# A nanobody against an acidic loop of a regulatory protein

An aspartate, set between a proline and a leucine in a surface loop, is the most distinctive residue of this site on the target, a regulatory protein. Nearby glutamates add further negative charge, so a binder meets acidic and nonpolar groups side by side.

Target sequence: MGMSEEEQSEEEQSEEVQTDAVLAEVGPRLRRIRKERGATLAGLSEATGISVSTLSRLESGLRKPSLELLLPIARAHQVPLDELVGAPPVSDPRVRAKPIVRHGRTHWPLTRQPGGLQAFKVLEPQRKLEPDLRTHEGYEWLYVLSGRLRLVLGEHDVVLGPGEAAEFDTRVPHWFGSTGEGPAEFLSLFGPQGERMHVRARPTRS

Starting nanobody (VHH): DVQLVESGGGLVQPGGSLRLSCAASESLSGVNSVAWYRQGPGEQRELVAVISSQRDTHYADSVKGRFTISRDNAKNMVYLLMSNLRPEDTAVYYCNRLKRGPWGQGTQVTVSS

Backbone model:
Amino acid sequence: MGMSEEEQSEEEQSEEVQTDAVLAEVGPRLRRIRKERGATLAGLSEATGISVSTLSRLESGLRKPSLELLLPIARAHQVPLDELVGAPPVSDPRVRAKPIVRHGRTHWPLTRQPGGLQAFKVLEPQRKLEPDLRTHEGYEWLYVLSGRLRLVLGEHDVVLGPGEAAEFDTRVPHWFGSTGEGPAEFLSLFGPQGERMHVRARPTRS
Amino acid sequence: DVQLVESGGGLVQPGGSLRLSCAASESLSGVNSVAWYRQGPGEQRELVAVISSQRDTHYADSVKGRFTISRDNAKNMVYLLMSNLRPEDTAVYYCNRLKRGPWGQGTQVTVSS
Repeated sequence: MGMSEEEQSEEEQSEEVQTDAVLAEVGPRLRRIRKERGATLAGLSEATGISVSTLSRLESGLRKPSLELLLPIARAHQVPLDELVGAPPVSDPRVRAKPIVRHGRTHWPLTRQPGGLQAFKVLEPQRKLEPDLRTHEGYEWLYVLSGRLRLVLGEHDVVLGPGEAAEFDTRVPHWFGSTGEGPAEFLSLFGPQGERMHVRARPTRS
Repeated sequence: DVQLVESGGGLVQPGGSLRLSCAASESLSGVNSVAWYRQGPGEQRELVAVISSQRDTHYADSVKGRFTISRDNAKNMVYLLMSNLRPEDTAVYYCNRLKRGPWGQGTQVTVSS
């Protein structure tokens, strides 16, 4: 269901007004945060390397904020940048990215942002594959939704059925794919080593 | 299709060494991962060592530190160097493309005093 042209136009105007409203609030927010911490403009100037006049103009809205100005201020106050800017409203959390076909597999992304954890639903069609083990940095978790998925991990060569999961350090030689006897649909989660937002098994160097 | 033929087995004393060879009938550069398996009397065939086309390796815990797998694509060979052999290493040894392709006759390794 697509939005009408009228709804799209109103949404675009609302976004522009919302951006302007966020920018207009940056100055007062900078002043409030400074005063809450008991800092003078002179003290903040010393801590940031930004002149007192520039800080004063930022707080009064006479100077447009920029990352070059906001980052030293955030560091001096020891706050995340989004406290200075005001976080945008929470957007619709549903992920609606189009599927990607790669190397014969269909991937539906389940996460929006690259970097940290990446998650996909994957359809592995029935096919005959020649396994080749690979290693790379990261940690991977698989969960089978339907069908059967062959997993080779080091010396292990197993088949996962629906409801079964595997978890492994991708530095161990591994391969997974079609058993040749039917399609498989599974979840694949992949994250970098040491990511704080992931549940990480302790690295094994055996 | 590429056939793999095992050789180099024999009788050896405990603590001894032996090098097994896996000869490919065609270019090994077109062959992905190759593994050595073994099957002892009354046992199931088990993976011992594997080497990928990128030369990543993995070993079963029972042989780690004693066995070394390698590949020489120019000679179309995959090798298994076995050191510090033990009686429990006695088995018929096979090389295979991770169960993709026919099994060869294998080569017998017997470790006995």

All structures and outcomes described here are computed rather than measured, with each predicted complex scored at its interface. Residues are numbered sequentially along each chain, without an antibody numbering scheme. Each candidate is made from, and compared with, the best design so far, called the reference.

## CDR1 and the loop around target Asp132

The first candidate changes binder asparagine 32 to glycine and tyrosine 59 to arginine, and it ranks higher than the starting design. In CDR1, Asn32 lies against target Glu130 and Asp132 and hydrogen-bonds to the Glu130 backbone, whereas Gly32 bonds to Glu130 through its own backbone. Position 59, in CDR2, only grazes target Glu155 with either side chain.

Elsewhere, binder Arg100 gains a salt bridge to Glu130 and contact with target Pro131, while binder His58 loses contact with target Pro173. Removing a side chain may let the loops settle differently, but neither substitution can be credited alone. Both are carried into the new reference.

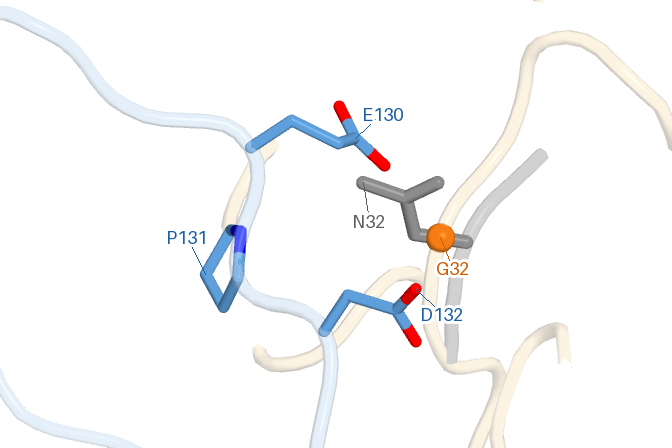
Asparagine 32 to glycine beside target Glu130, Pro131 and Asp132, with the old side chain in gray, the new residue in orange and the target in blue. In every panel, a dashed line is a polar contact in that particular model; a bond that most other predictions lack is treated as absent in the text.

Changing binder serine 33 to leucine gives a candidate that ranks far lower. Ser33 hydrogen-bonds to target Asp132 through both backbone and side chain, and also to the backbones of Pro131 and Leu133. With leucine, the nanobody cannot be placed reliably on the target. A bulky side chain without a hydroxyl probably suits this close polar fit poorly.

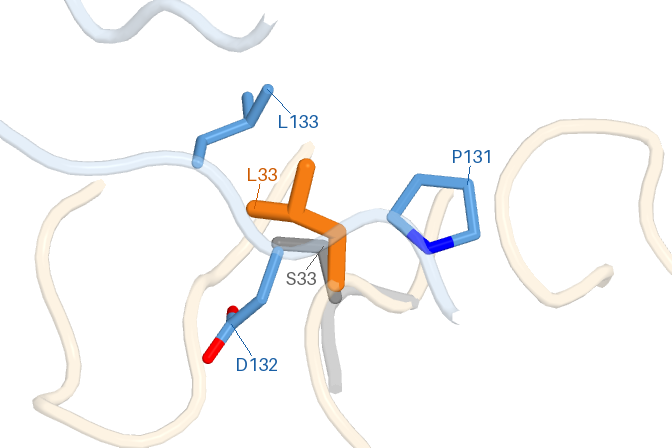
Serine 33 to leucine, overlaid on the earlier pose near target Pro131, Asp132 and Leu133.

A candidate combining valine 31 to phenylalanine with serine 33 to tryptophan is far inferior by the score. In the reference, Val31 only brushes target Glu130, while Ser33 bonds to the Asp132 loop. The candidate yields no dependable complex. An indole ring seems unlikely to fit where the serine sits, although the phenylalanine may also contribute.

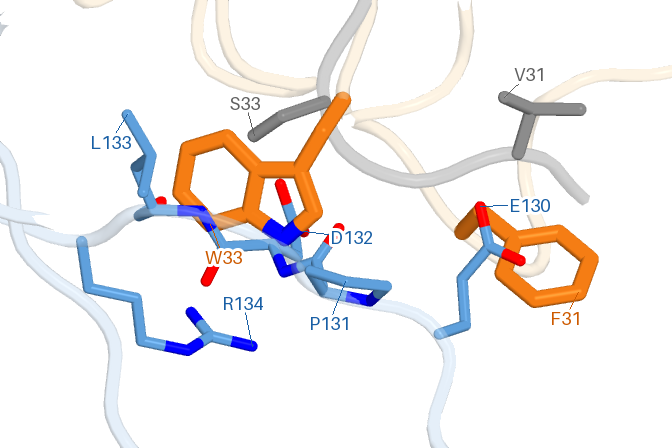
Valine 31 to phenylalanine and serine 33 to tryptophan, overlaid on the earlier pose along target Glu130 to Arg134.

## CDR2 and target Leu133 to Thr135

With serine 52 changed to arginine, the nanobody is predicted to bind far worse. Ser52 rests against target Leu133, and the arginine variant has no trustworthy placement. Although the site is acidic overall, the immediate partner here is a hydrocarbon side chain, which plausibly offers a long, charged residue neither room nor a complementary charge.

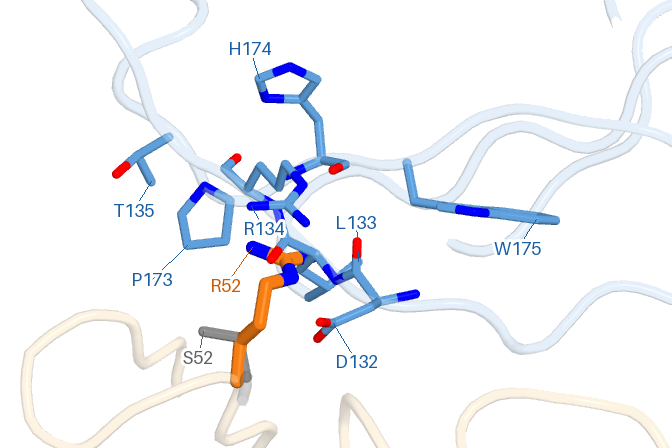
Serine 52 to arginine, superimposed on the earlier pose among target Asp132 to Thr135 and Pro173 to Trp175.

The substitution of binder aspartate 56 to glutamate ranks far lower. Asp56 lies against target Thr135 and hydrogen-bonds to it, and Glu56 keeps both interactions while adding a bond to the Thr135 backbone. Binder His58 regains contact with Pro173 but loses its bond to the backbone of target Glu155, and binder Arg100 loses its bond to the backbone of target Leu129. The extra methylene may shift the nanobody enough that a local gain costs contacts elsewhere.

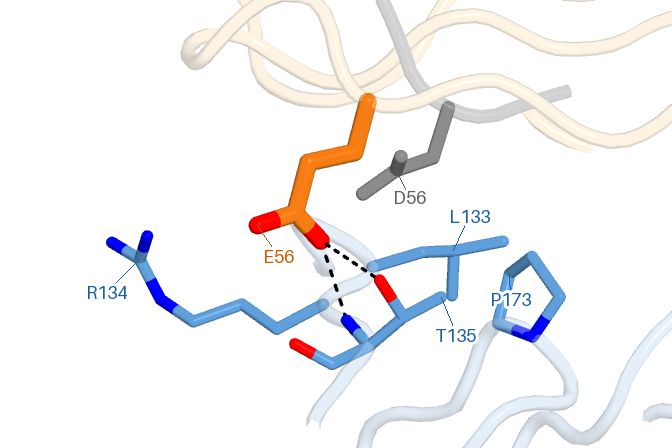
Aspartate 56 to glutamate with target Leu133, Arg134, Thr135 and Pro173.

Changing serine 52 to glycine is far inferior by the score. Where the serine sits against target Leu133, glycine makes only glancing contact with Leu133 and Asp132. Binder Gln54 and Asp56 now meet target Arg134, and Asp56 bonds to the Thr135 backbone. However, His58 loses a hydrogen bond to Glu155, and binder Lys99 loses its salt bridge to target Asp157. Taken with the arginine result, this suggests that serine acts as a spacer of suitable size.

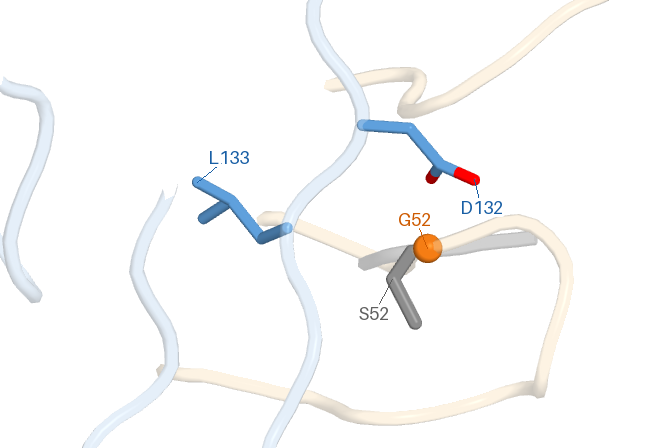
Serine 52 to glycine beside target Asp132 and Leu133.

The next candidate pairs serine 33 to leucine with serine 52 to valine and is predicted to bind far worse. Both serines adjoin target Leu133 in the reference, yet making them hydrophobic leaves no reliable model of the complex. Leucine at position 33 is already damaging alone, so the result says little about the valine.

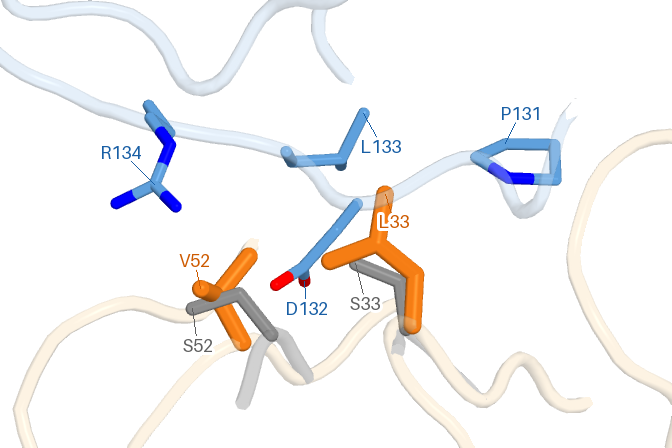
Serine 33 to leucine and serine 52 to valine, superimposed on the earlier pose near target Pro131 to Arg134.

## The rim around target Glu130

Changing binder valine 31 to isoleucine ranks lower than the reference. Either residue only skims target Glu130, and the differences appear elsewhere. Gly32 loses its bond to Glu130, Lys99 its salt bridge to Asp157, and Arg100 its bond to the Leu129 backbone. Arg100 instead bonds to the Asp157 backbone and approaches the like charge of target Arg150. The larger side chain may therefore act indirectly, by disturbing how CDR1 and CDR3 sit.

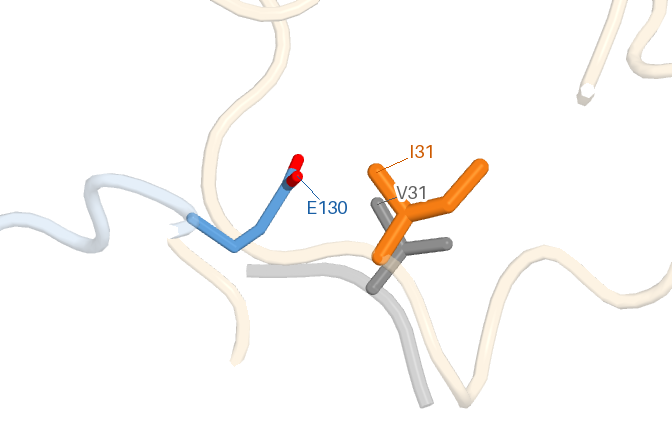
Valine 31 to isoleucine near target Glu130.

The substitution of valine 31 to leucine is also inferior by the score. Leu31 lightly touches target Pro131 as well as Glu130, and no other contact changes. The contacts do not explain the decline, and the rearrangement seen with isoleucine cannot account for both results.

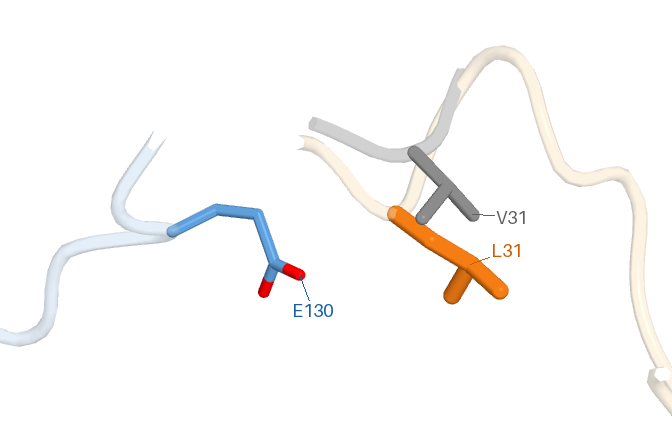
Valine 31 to leucine near target Glu130.

In CDR3, changing arginine 100 to tyrosine gives a candidate predicted to bind better. Arg100 forms a salt bridge with target Glu130, bonds to the Leu129 backbone and lies against Glu130 and Pro131. Tyr100 gives up the polar interactions but covers a longer stretch, from target Lys128 to Pro131. An exposed salt bridge competes with water and often contributes little, so a broad ring laid along the loop may be worth more. This candidate becomes the reference, with Tyr100 joining Gly32 and Arg59.

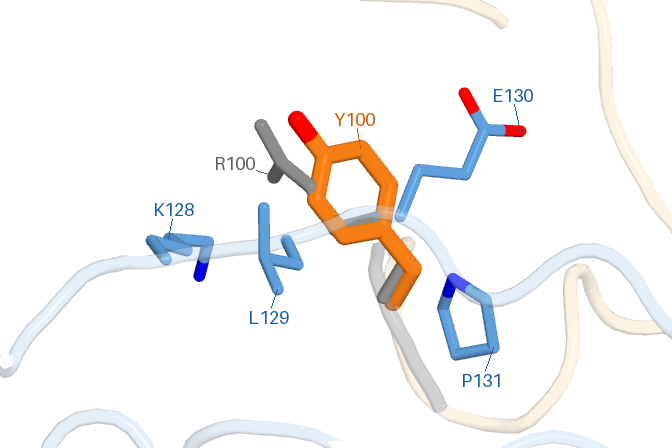
Arginine 100 to tyrosine with target Lys128, Leu129, Glu130 and Pro131.

## The serines facing target Asp132 and Leu133

Serine 52 to glycine, now made in the Tyr100 background, ranks far lower. The side chain that meets target Leu133 is gone, and this time the prediction settles on no convincing arrangement. The wider contact made by CDR3 apparently cannot compensate for the loss at the centre.

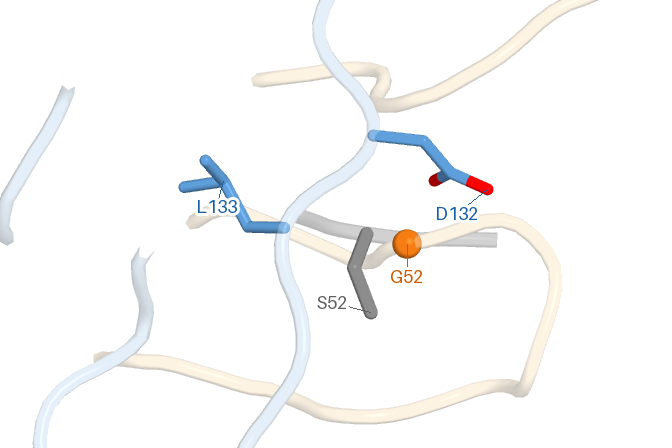
Serine 52 to glycine, shown with target Asp132 and Leu133.

Together, glycine 32 to serine and serine 53 to tyrosine are far inferior by the score. In the reference, the Gly32 backbone bonds to target Glu130, and Ser53 holds Asp132 through both backbone and side chain. The candidate's position on the target is uncertain. Tyrosine carries its hydroxyl much farther from the backbone and probably cannot reproduce the serine's geometry, but its effect cannot be separated from that of Ser32.

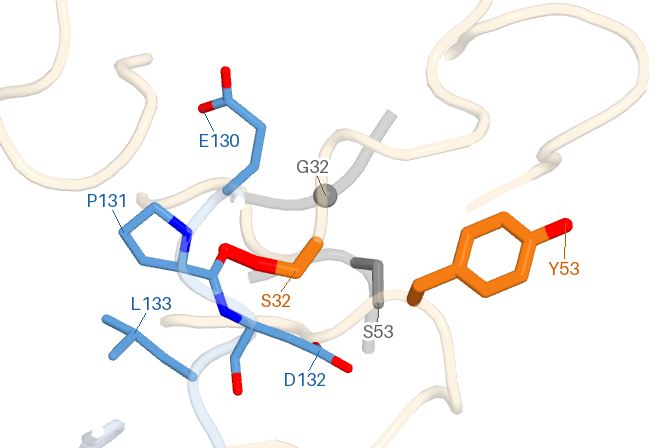
Glycine 32 to serine and serine 53 to tyrosine along target Glu130 to Leu133.

A candidate carrying serine 52 to valine and arginine 59 to lysine is predicted to bind far worse. No dependable complex emerges from which to read new contacts. Ser52 sits directly against target Leu133, whereas Arg59 scarcely reaches Glu155, so the branched valine is the likelier cause, although neither substitution is tested alone.

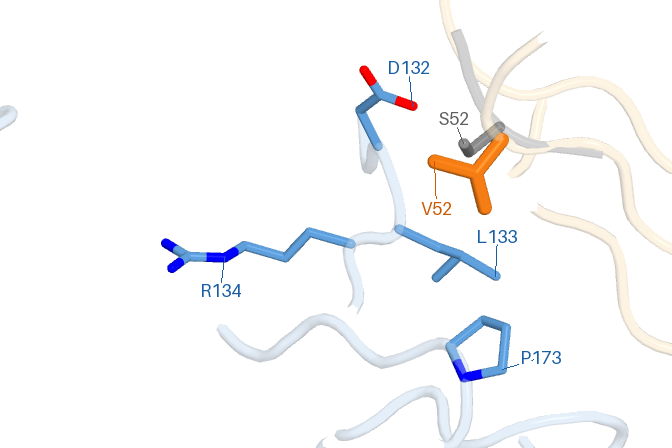
Serine 52 to valine, overlaid on the earlier pose with target Asp132, Leu133, Arg134 and Pro173.

Changing serine 33 to asparagine along with tyrosine 100 to asparagine ranks far lower. The pair removes both the hydroxyl directed at the target's Asp132 loop and the ring covering Lys128 to Pro131, and the nanobody can no longer be positioned with confidence. Asparagine can form hydrogen bonds, but it may be too long for the first role and too small for the second. Either loss could dominate.

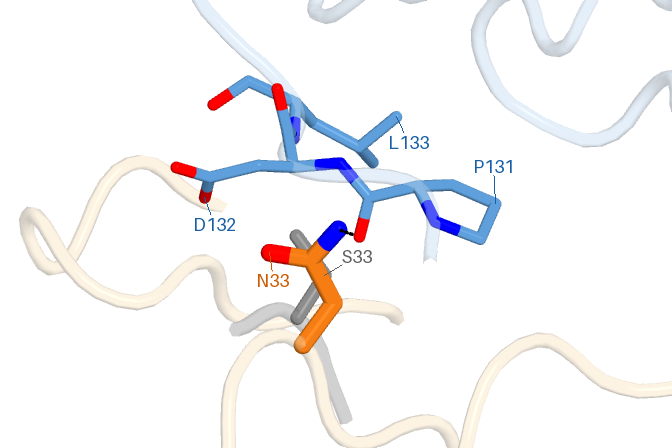
Serine 33 to asparagine beside target Pro131, Asp132 and Leu133.

## The margins near target Glu155 and Glu130

With arginine 59 changed to histidine, the candidate ranks about level with the reference, which keeps its arginine. Both residues make only marginal contact with target Glu155, and the other contacts are unchanged. A full positive charge here therefore seems to matter little, despite the nearby carboxylate.

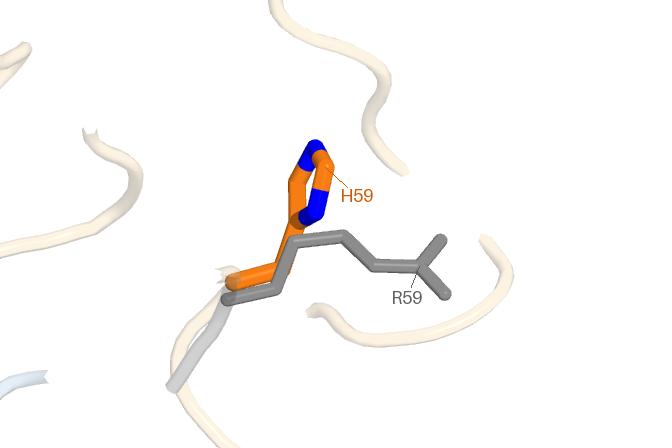
Arginine 59 to histidine, with no target residue close enough to be drawn.

In CDR1, glycine 30 to serine is far inferior by the score. Both residues merely brush target Glu130, and the only contact lost is a hydrogen bond from the backbone of binder Asp61, in the framework, to target Glu155. The local contacts offer no explanation for so large a decline.

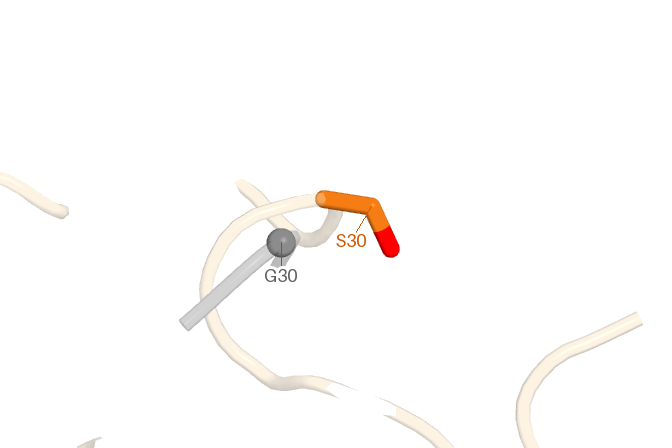
Glycine 30 to serine, with no target residue near enough to appear.

Changing glycine 30 to proline leaves the ranking about the same, and the reference keeps its glycine. Pro30 has no persistent contact with the target, and the bond from Asp61 to Glu155 is again lost. That loss is therefore unlikely to explain the serine result. A simple need for glycine's flexibility fits no better, since the much more rigid proline is tolerated.

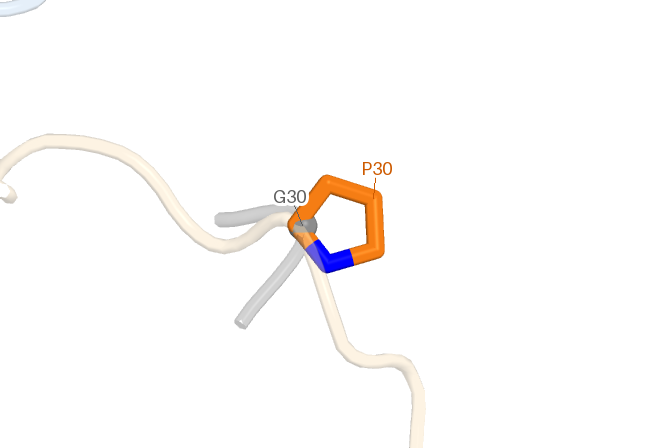
Glycine 30 to proline, with no target residue within drawing distance.

## The interface as a whole

The best design carries asparagine 32 to glycine, tyrosine 59 to arginine and arginine 100 to tyrosine. It ranks far higher than the starting nanobody, and its interface is predicted with confidence.

Final sequence: DVQLVESGGGLVQPGGSLRLSCAASESLSGVGSVAWYRQGPGEQRELVAVISSQRDTHRADSVKGRFTISRDNAKNMVYLLMSNLRPEDTAVYYCNRLKYGPWGQGTQVTVSS

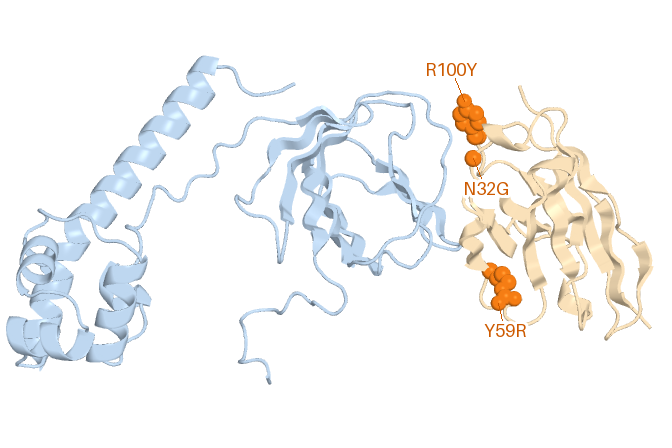
The whole final complex, with the target in pale blue, the binder in pale orange and the side chains that differ from the start as orange spheres.

The predictions favor a binder with small polar side chains at the centre of the site. Binder Ser33 and Ser53 hydrogen-bond to target Asp132, while Ser52 joins Val50 and Leu98 around target Leu133. Every candidate that alters one of these serines ranks far lower, although only positions 33 and 52 are tested alone.

Around this centre, the modelled interface pairs binder Arg97 with target Glu130, Lys99 with Asp157, His58 with Glu155, and Asp56 with Thr135, where aspartate is preferred to the longer glutamate. The clearest gain comes from a tyrosine ring at binder position 100, lying along target Lys128 to Pro131. Glycine at position 32 is favored in combination with Arg59, and histidine serves about equally well at position 59.

The predictions argue against bulk at binder positions 33 and 52, against removing the side chain at 52, and against larger aliphatic residues at 31 or serine at 30. They favor keeping the compact, hydrogen-bonded centre intact and extending contact along the rim through CDR3.